The binder covers a mostly helical surface on a plasmid stabilization system protein from Granulicella mallensis. Aromatic and aliphatic side chains run down the middle of this patch, with charged residues along its edges and a short strand at one end. The 80-residue minibinder lays its first and third helices against it.

Target sequence: MEARVPDKALCCISAYQLTPKATRDIFDIWLWIALDSVESADRVEIAILENCQMLAEMPKAGHLRIDLTKKAVLVWPASPYDKYVIVYDPRSNPLRILRVVHASRRKVWRRGI

Starting binder: QSADREAKKLFLRRARQFLREVEEADDDDAEAAFDRFASAAEKLFQEMRRRGADDDVLELFARITAKVKALFDYIRFARQ

Co-folded model of the target and the binder:
């Protein structure tokens, strides 16, 4: 008689959606790491996707970056690989993940937002 | 060993070229980009297998190819 926990989990699952650009961004990150270690590349990809799921559950967790864009988007450094920054629309449902960028590649931020 | 490293670099360049080509591509151009990648990937994969490349090299190629195909499929779906 353990139906209560599964029912709550099903009712409370929030969803995110990667844009094509965000999907491409994650693939590019994976490629750079996989030259050295496929295992490390997989761990980074998994961590990014887990952070996306957390943001779907807590869409206001991120921060504004008005220095990079005037659009109403938030940014979140993906723990524990915080050099990868998730850019998302906090008002969207399912939560739209717009870009995933390396902190040192600021030009990519402007093109995708 | 040196040949394996160069093959990895070439495969990565092909995959990154696909990523560049689809960034601003319409549906027809995205399909052409995928076809170019798939053709080059198959040739390189078979060449490296024939030359007895390590399993980790062949696995990397297989993983990259799967990710390119998944992205291509998603782009087609997202545009319907």
């Amino acid at each position: 008689m353990e139906a209560r926990v599964p029912d709550k989990a099903l009712c409370c699952i929030s969803a995110y959606q990667l844009t094509p650009k965000a999907t491409r961004d994650i693939f590019d990150i994976w490629l750079w790491i996989a030259l050295d270690s496929v295992e490390s590349a997989d761990r980074v990809e998994i961590a990014i996707l887990e952070n996306c799921q957390m943001l779907a559950e807590m869409p206001k967790a991120g921060h504004l970056r008005i220095d990079l864009t005037k659009k109403a988007v938030l940014v979140w450094p993906a723990s524990p690989y915080d050099k990868y920054v998730i850019v998302y629309d906090p008002r969207s449902n399912p939560l739209r993940i717009l870009r995933v960028v390396h902190a040192s590649r600021r030009k990519v931020w402007r093109r995708g937002i | 060993q040196s040949a394996d490293r160069e093959a990895k670099k070439l495969f990565l360049r092909r995959a990154r070229q696909f990523l560049r080509e689809v960034e601003e591509a319409d549906d027809d151009d995205a399909e052409a980009a995928f076809d170019r990648f798939a053709s080059a990937a198959e040739k390189l994969f078979q060449e490296m297998r024939r030359r007895g490349a390590d399993d980790d090299v062949l696995e990397l190629f297989a993983r990259i190819t799967a990710k390119v195909k998944a992205l291509f499929d998603y782009i087609r779906f997202a545009r319907q």

All structures and binding effects here are model predictions, and experiments might show otherwise. Each variant is built on the working design, the best so far, and compared with it. Mutations are always in the binder, and the residues they touch belong to the target.

The first variant is Glu24→Ile + Leu60→Ile + Leu71→Arg. Glu24 has no steady contact, Leu60 rests on Trp30 and Ala34, and Leu71 lies against Thr23, Arg24 and Phe27. It ranks worse. Ile24 stays free, Ile60 only grazes Ala34 and Val38, and Arg71 loses Arg24. Poorer packing at 60 or like charges near 71 could be responsible.

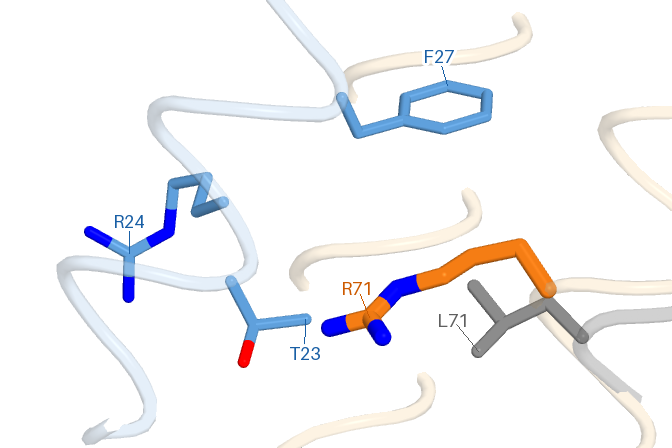
Leu71→Arg beside the target's Thr23, Arg24 and Phe27, with the old side chain gray, the new one orange and target residues blue. Only one of the repeated predictions is pictured each time, with dashes for its possible hydrogen bonds; only those that persist from model to model count as bonds in the text.

Next comes Leu12→Val + Glu59→Tyr. Leu12 sits on Leu31 and Leu35, while Glu59 makes no lasting contact. The pair is predicted to boost binding and becomes the working design. Val12 keeps the same partners and Tyr59 reaches Val38, so added nonpolar contact is a plausible source of the gain.

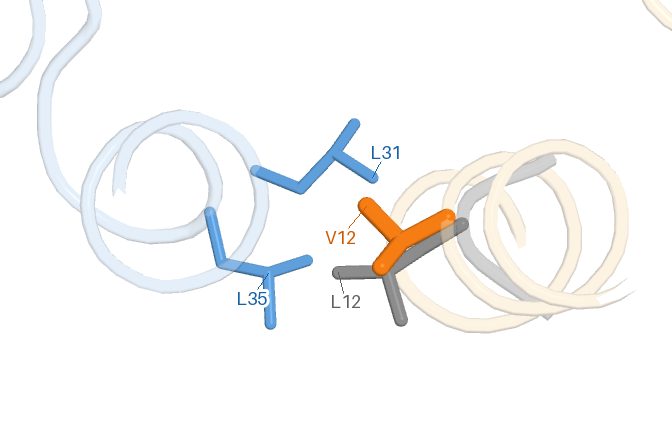
Leu12→Val with the target's Leu31 and Leu35.

Arg5→Lys + Ile64→Ala alters a salt bridge to Asp36 and a side chain seated on Trp30 and Leu31. This ranks far worse. Lys5 holds no contact, Ala64 scarcely reaches its partners, and the pose shifts. Shrinking 64 probably hollows out the hydrophobic center.

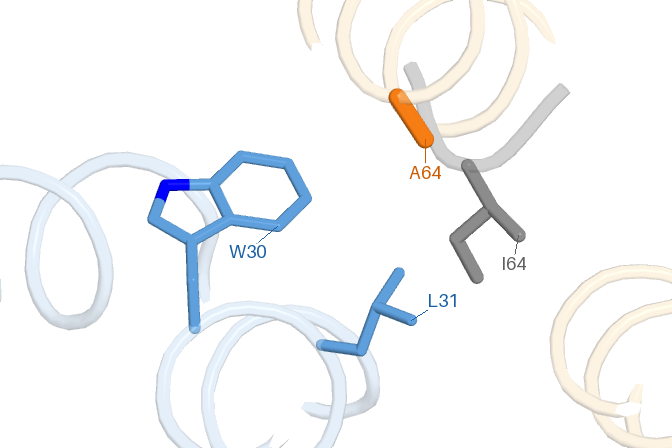
Ile64→Ala with the target's Trp30 and Leu31.

In Lys9→His + Arg63→Ile, the lysine brushes Leu35, and the arginine lies across Trp30 and Val38 while pairing with Asp42. The ranking hardly moves, and neither mutation is kept. His9 settles on Leu35 and Ile63 retains only Trp30, suggesting that the Asp42 salt bridge is dispensable.

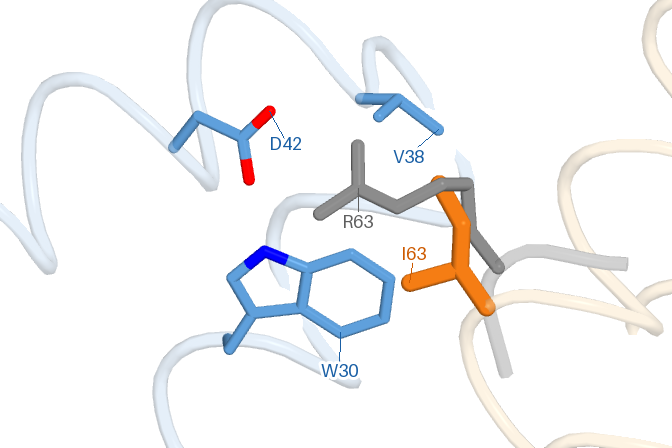
Arg63→Ile with the target's Trp30, Val38 and Asp42.

Leu19→Trp + Arg63→Phe replaces that same arginine and a leucine touching Phe27. The variant is predicted to diminish binding sharply. It cannot be placed reliably on the target, so there are no contacts to read, though either ring might be too bulky.

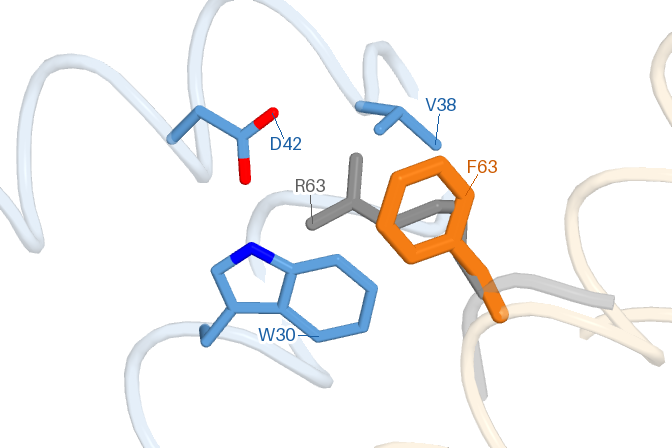
Arg63→Phe with the target's Trp30, Val38 and Asp42.

Ala15→Trp + Arg16→Leu + Arg63→Phe again changes the arginine on Trp30, Val38 and Asp42. Ala15 touches Phe27, and Arg16 pairs with Asp28 while leaning on Leu31 and Trp32. It ranks far worse, again without a trustworthy pose. Phe63 is the common factor, but each time it accompanies a new tryptophan.

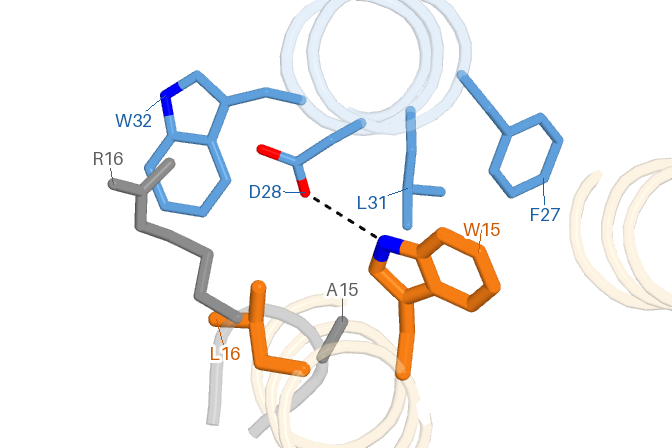
Arg16→Leu and Ala15→Trp with the target's Phe27, Asp28, Leu31 and Trp32.

With Arg5→Pro + Ala15→Trp + Ile64→Val, the contacts at stake are Asp36 for the arginine, Phe27 for the alanine, and Trp30 and Leu31 for the isoleucine. Predicted binding diminishes steeply. Pro5 touches nothing steadily, Val64 keeps its partners, and Trp15 meets Phe27 and Leu31 and hydrogen-bonds to Asp28. The indole may crowd the interface, although a helix-disrupting proline and a smaller residue at 64 are also suspects.

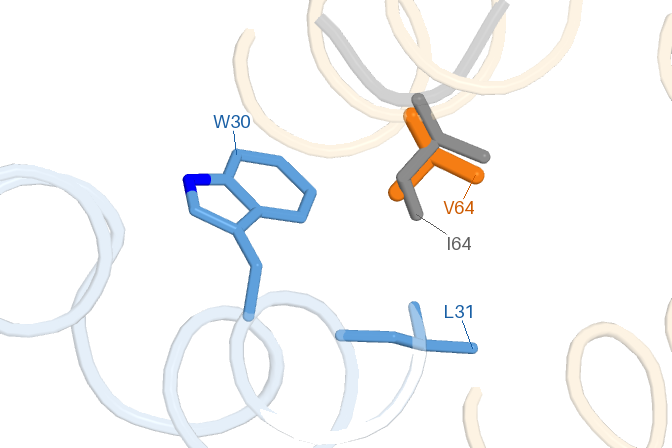
Ile64→Val with the target's Trp30 and Leu31.

Lys9→Glu + Arg16→Leu + Arg20→Gln removes three positive charges. Lys9 skims Leu35, Arg16 engages Asp28, Leu31 and Trp32, and Arg20 has no regular partner. This one ranks better and is carried forward. Glu9 rests on Leu35, Gln20 remains free, and Leu16 keeps Leu31 and Trp32 without the salt bridge. The binder's Val12 also gains Trp32. Leucine may suit this greasy spot, and less positive charge may help near the target's Arg24.

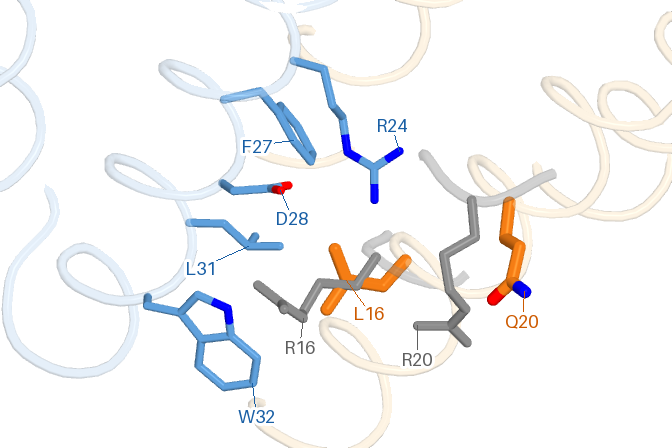
Arg16→Leu and Arg20→Gln with the target's Arg24, Phe27, Asp28, Leu31 and Trp32.

Arg5→Met + Val68→Tyr exchanges the partner of Asp36 and a valine on Phe27. The result ranks far worse. Met5 trades the salt bridge for contact with Leu35, and Tyr68 stays on Phe27, while the binder's Leu60 and Tyr74 lose Val38 and Pro20, respectively. The larger ring may be displacing the third helix.

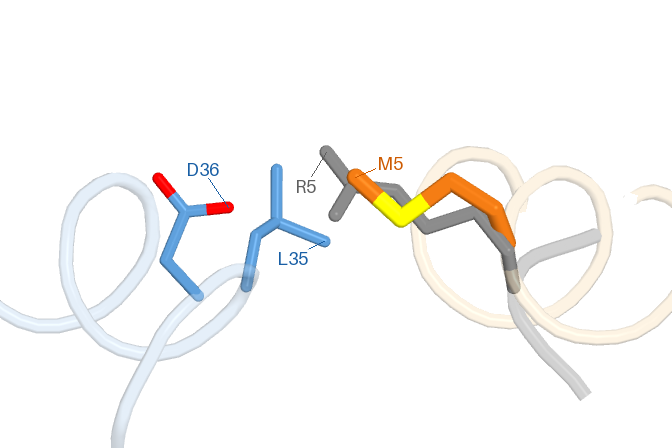
Arg5→Met with the target's Leu35 and Asp36.

For Leu19→Tyr + Lys67→Arg, the leucine lies on Arg24 and Phe27, and the lysine runs along Phe27 and Trp30 to pair with Glu45. The combination is predicted to diminish binding. Arg67 preserves those contacts, but Tyr19 leaves Phe27 and hydrogen-bonds to the backbone of Pro20 and Arg24. The binder's Tyr74 loses its hydrogen bond to the Leu18 backbone, hinting that bulk at 19 unsettles this end.

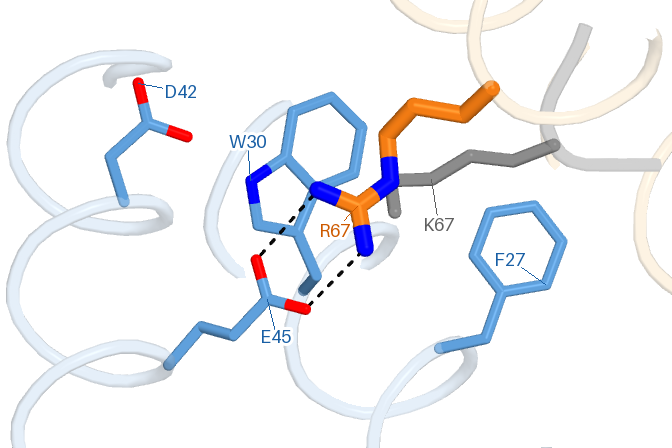
Lys67→Arg with the target's Phe27, Trp30, Asp42 and Glu45.

Leu19→Gly + Val68→Ala trims two residues that touch Phe27, the leucine also meeting Arg24. It ranks better and takes over as the working design. Gly19 makes only glancing contact and Ala68 still touches Phe27, while the binder's Ala15, Leu16 and Gln20 gain Leu31, Asp28 and Arg24, respectively. Smaller side chains seem to let the first helix settle closer, though the credit cannot be divided.

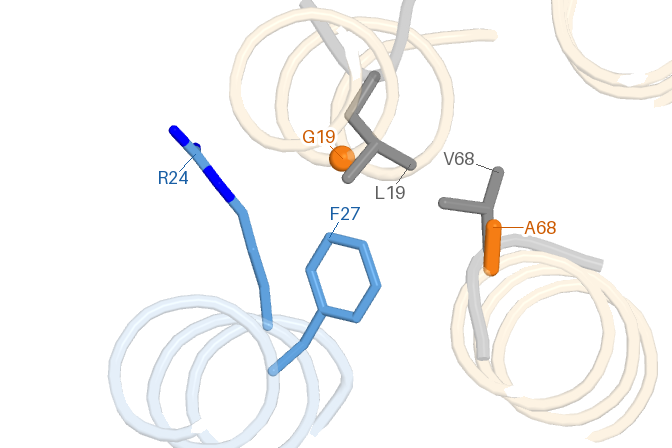
Leu19→Gly and Val68→Ala with the target's Arg24 and Phe27.

Ala15→Phe + Gln20→Tyr + Ile75→Glu changes residues resting on Leu31, Arg24 and Pro20, in that order. It ranks far worse. Phe15 contacts Phe27 and Leu31, Tyr20 loses its partner, and Glu75 keeps Pro20 and adds a salt bridge to Arg24. The binder's Glu9, Val12 and Leu16 all shed contacts, as if the ring at 15 props their helix away.

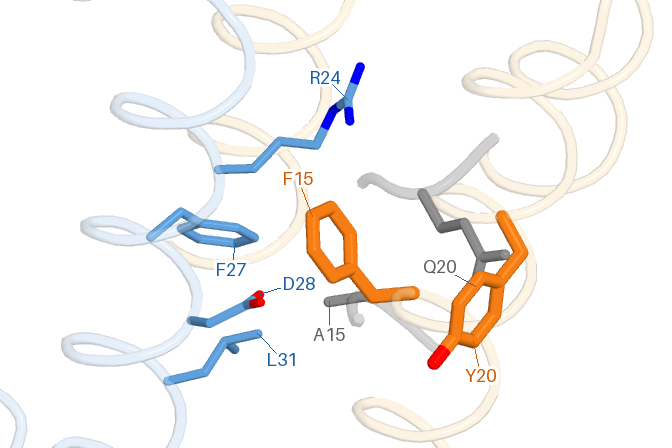
Ala15→Phe and Gln20→Tyr with the target's Arg24, Phe27, Asp28 and Leu31.

Gln20→Asp + Ile75→Lys puts charges where neutral residues meet Arg24 and Pro20. Predicted binding is essentially unchanged, so the working design stands. Asp20 forms a salt bridge with Arg24, but Lys75 comes off Pro20 and the binder's Glu23 loses packing. The gains and losses may cancel.

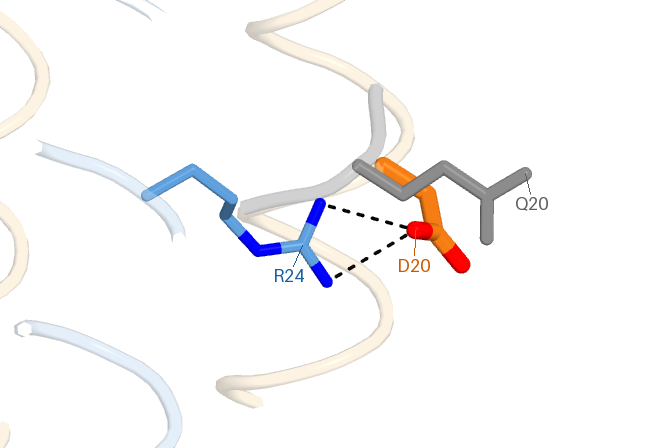
Gln20→Asp with the target's Arg24.

In Arg63→Tyr + Ala68→Tyr, the arginine spans Trp30, Val38 and Asp42, and the alanine faces Phe27. A large drop in binding is predicted. Tyr63 keeps only Trp30, while Tyr68 touches Phe27 and Leu31 and hydrogen-bonds to Asp28. The binder's Ala15, Gln20 and Glu23 lose contacts, again consistent with a ring wedged into too little space.

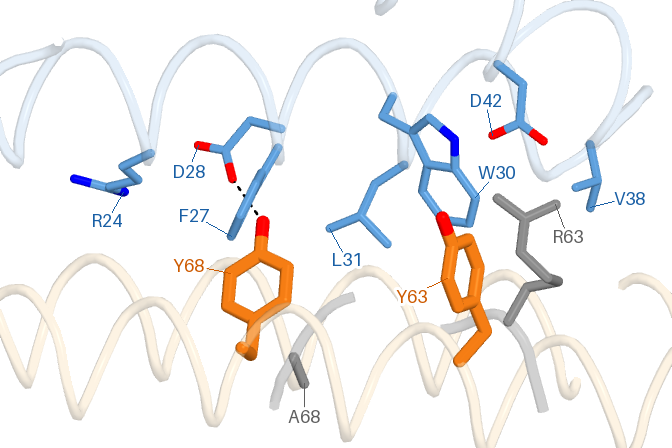
Ala68→Tyr and Arg63→Tyr with the target's Arg24, Phe27, Asp28, Trp30, Leu31, Val38 and Asp42.

Glu9→Phe + Glu23→Asp involves both ends of the patch: Glu9 touches Leu35, and Glu23 lies by Pro20 and pairs with Lys21 and Arg24. The variant ranks about the same and is set aside. Phe9 adds Trp32, while the shorter Asp23 retains only the Arg24 salt bridge. One may offset the other, or both positions may simply be forgiving.

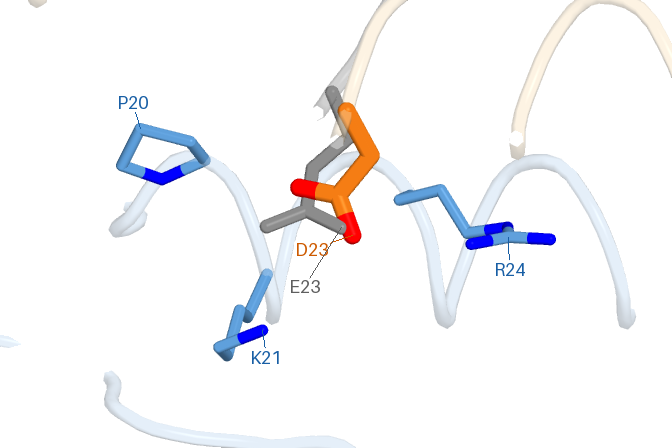
Glu23→Asp with the target's Pro20, Lys21 and Arg24.

Arg5→Lys + Ile75→Asn replaces an arginine on Leu35 and Asp36 and an isoleucine on Pro20. The ranking holds level, and the working design stays. Lys5 lets go and Asn75 barely reaches Pro20, so these peripheral contacts appear to matter little. That points to Ile64→Ala as the main cause of the earlier loss involving Lys5.

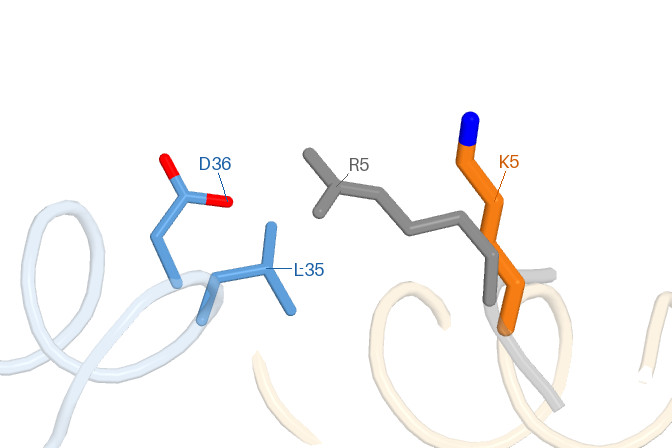
Arg5→Lys with the target's Leu35 and Asp36.

Tyr59→Trp + Leu60→Ile + Ile64→Phe reworks the third helix, where Tyr59 touches Val38, Leu60 covers Ala34 and Val38, and Ile64 sits on Trp30 and Leu31. It ranks worse. Trp59 loses contact and Ile60 keeps only Val38. Phe64 adds Ala34, but the binder's Val12 comes off Leu31. Everything remains hydrophobic, so shape is the likely problem.

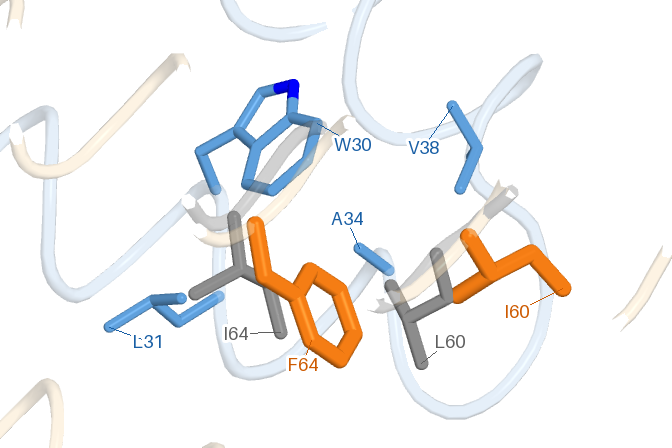
Ile64→Phe and Leu60→Ile with the target's Trp30, Leu31, Ala34 and Val38.

Gln20→Lys + Leu71→Thr changes a glutamine on Arg24 and a leucine on Thr23 and Phe27. No appreciable change in binding is predicted, and the pair is not adopted. Lys20 stays against Arg24 despite the like charge, and Thr71 keeps only Phe27. The binder's Phe18 and Ile75 pick up Phe27 and Thr23, respectively, perhaps compensating.

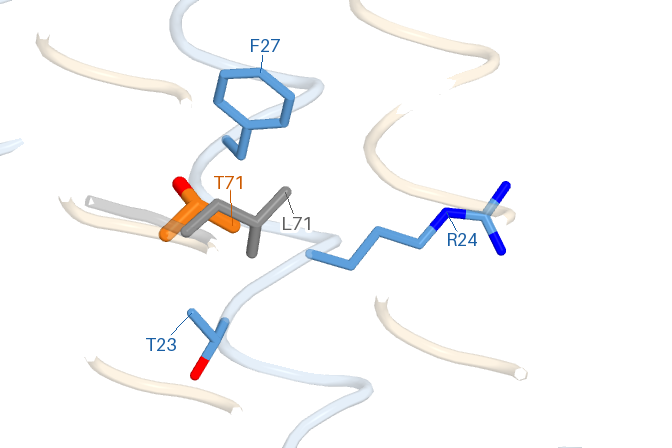
Gln20→Lys is paired with the mutation shown, Leu71→Thr, drawn beside the target's Thr23, Arg24 and Phe27.

Arg63→Gln + Leu71→Phe takes the arginine from Trp30, Val38 and Asp42 and the leucine from Thr23 and Phe27. It ranks level with the working design and does not replace it. Gln63 touches only Val38, while Phe71 keeps the leucine's partners and adds Arg24. There seems to be room for a ring at 71, and again little need for the Asp42 salt bridge.

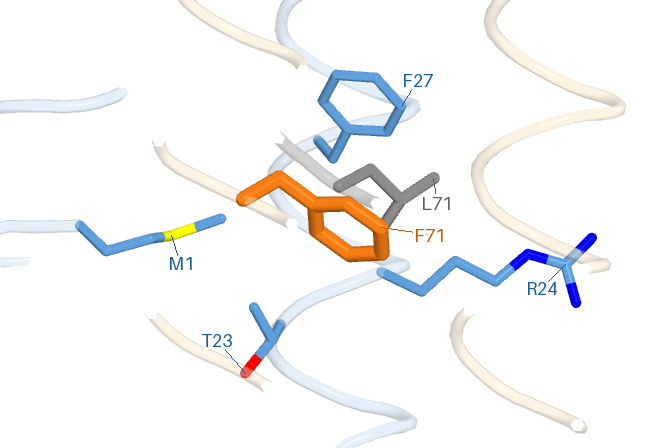
Leu71→Phe with the target's Met1, Thr23, Arg24 and Phe27.

The best design overall carries Lys9→Glu + Leu12→Val + Arg16→Leu + Leu19→Gly + Arg20→Gln + Glu59→Tyr + Val68→Ala. It ranks far better than the start, and its interface is predicted with confidence.

Final binder: QSADREAKELFVRRALQFGQEVEEADDDDAEAAFDRFASAAEKLFQEMRRRGADDDVLYLFARITAKAKALFDYIRFARQ

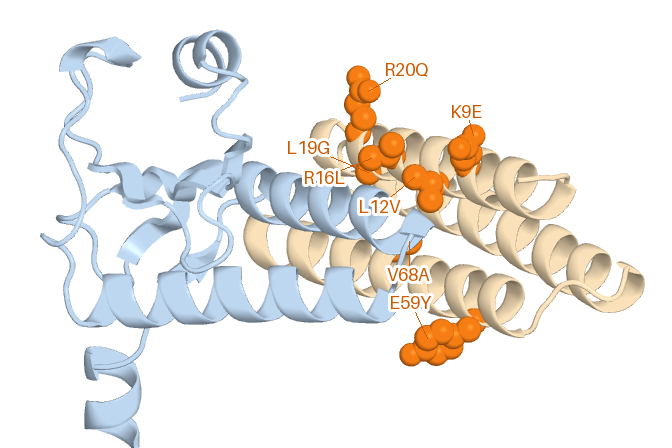
The final complex, with the target pale blue, the binder pale orange and side chains that differ from the start as orange spheres.

The predictions favor a close, nonpolar fit over the target's Phe27, Trp30, Leu31, Trp32 and Leu35. On the binder, that means medium aliphatic residues at 12, 16, 60 and 64, with leucine apparently preferred at 60 and isoleucine at 64, and very small residues at 15, 19 and 68. The binder's Tyr59 extends the cover to the target's Val38, its Lys67 crosses the target's aromatic rings to Glu45, and its Tyr74 hydrogen-bonds to the target's Leu18 backbone. That tyrosine is never mutated, so its importance is untested.

Binder positions 5, 9, 20, 23 and 75 look more permissive, and 71 accepts threonine or phenylalanine, though the variant with arginine there ranks worse. Individual salt bridges at the rim seem to count for less than the central fit. The predictions argue against shrinking 64 and against aromatic rings at 15, 19, 63 or 68, even when these make new hydrogen bonds, with the caution that every such mutation is tested alongside others.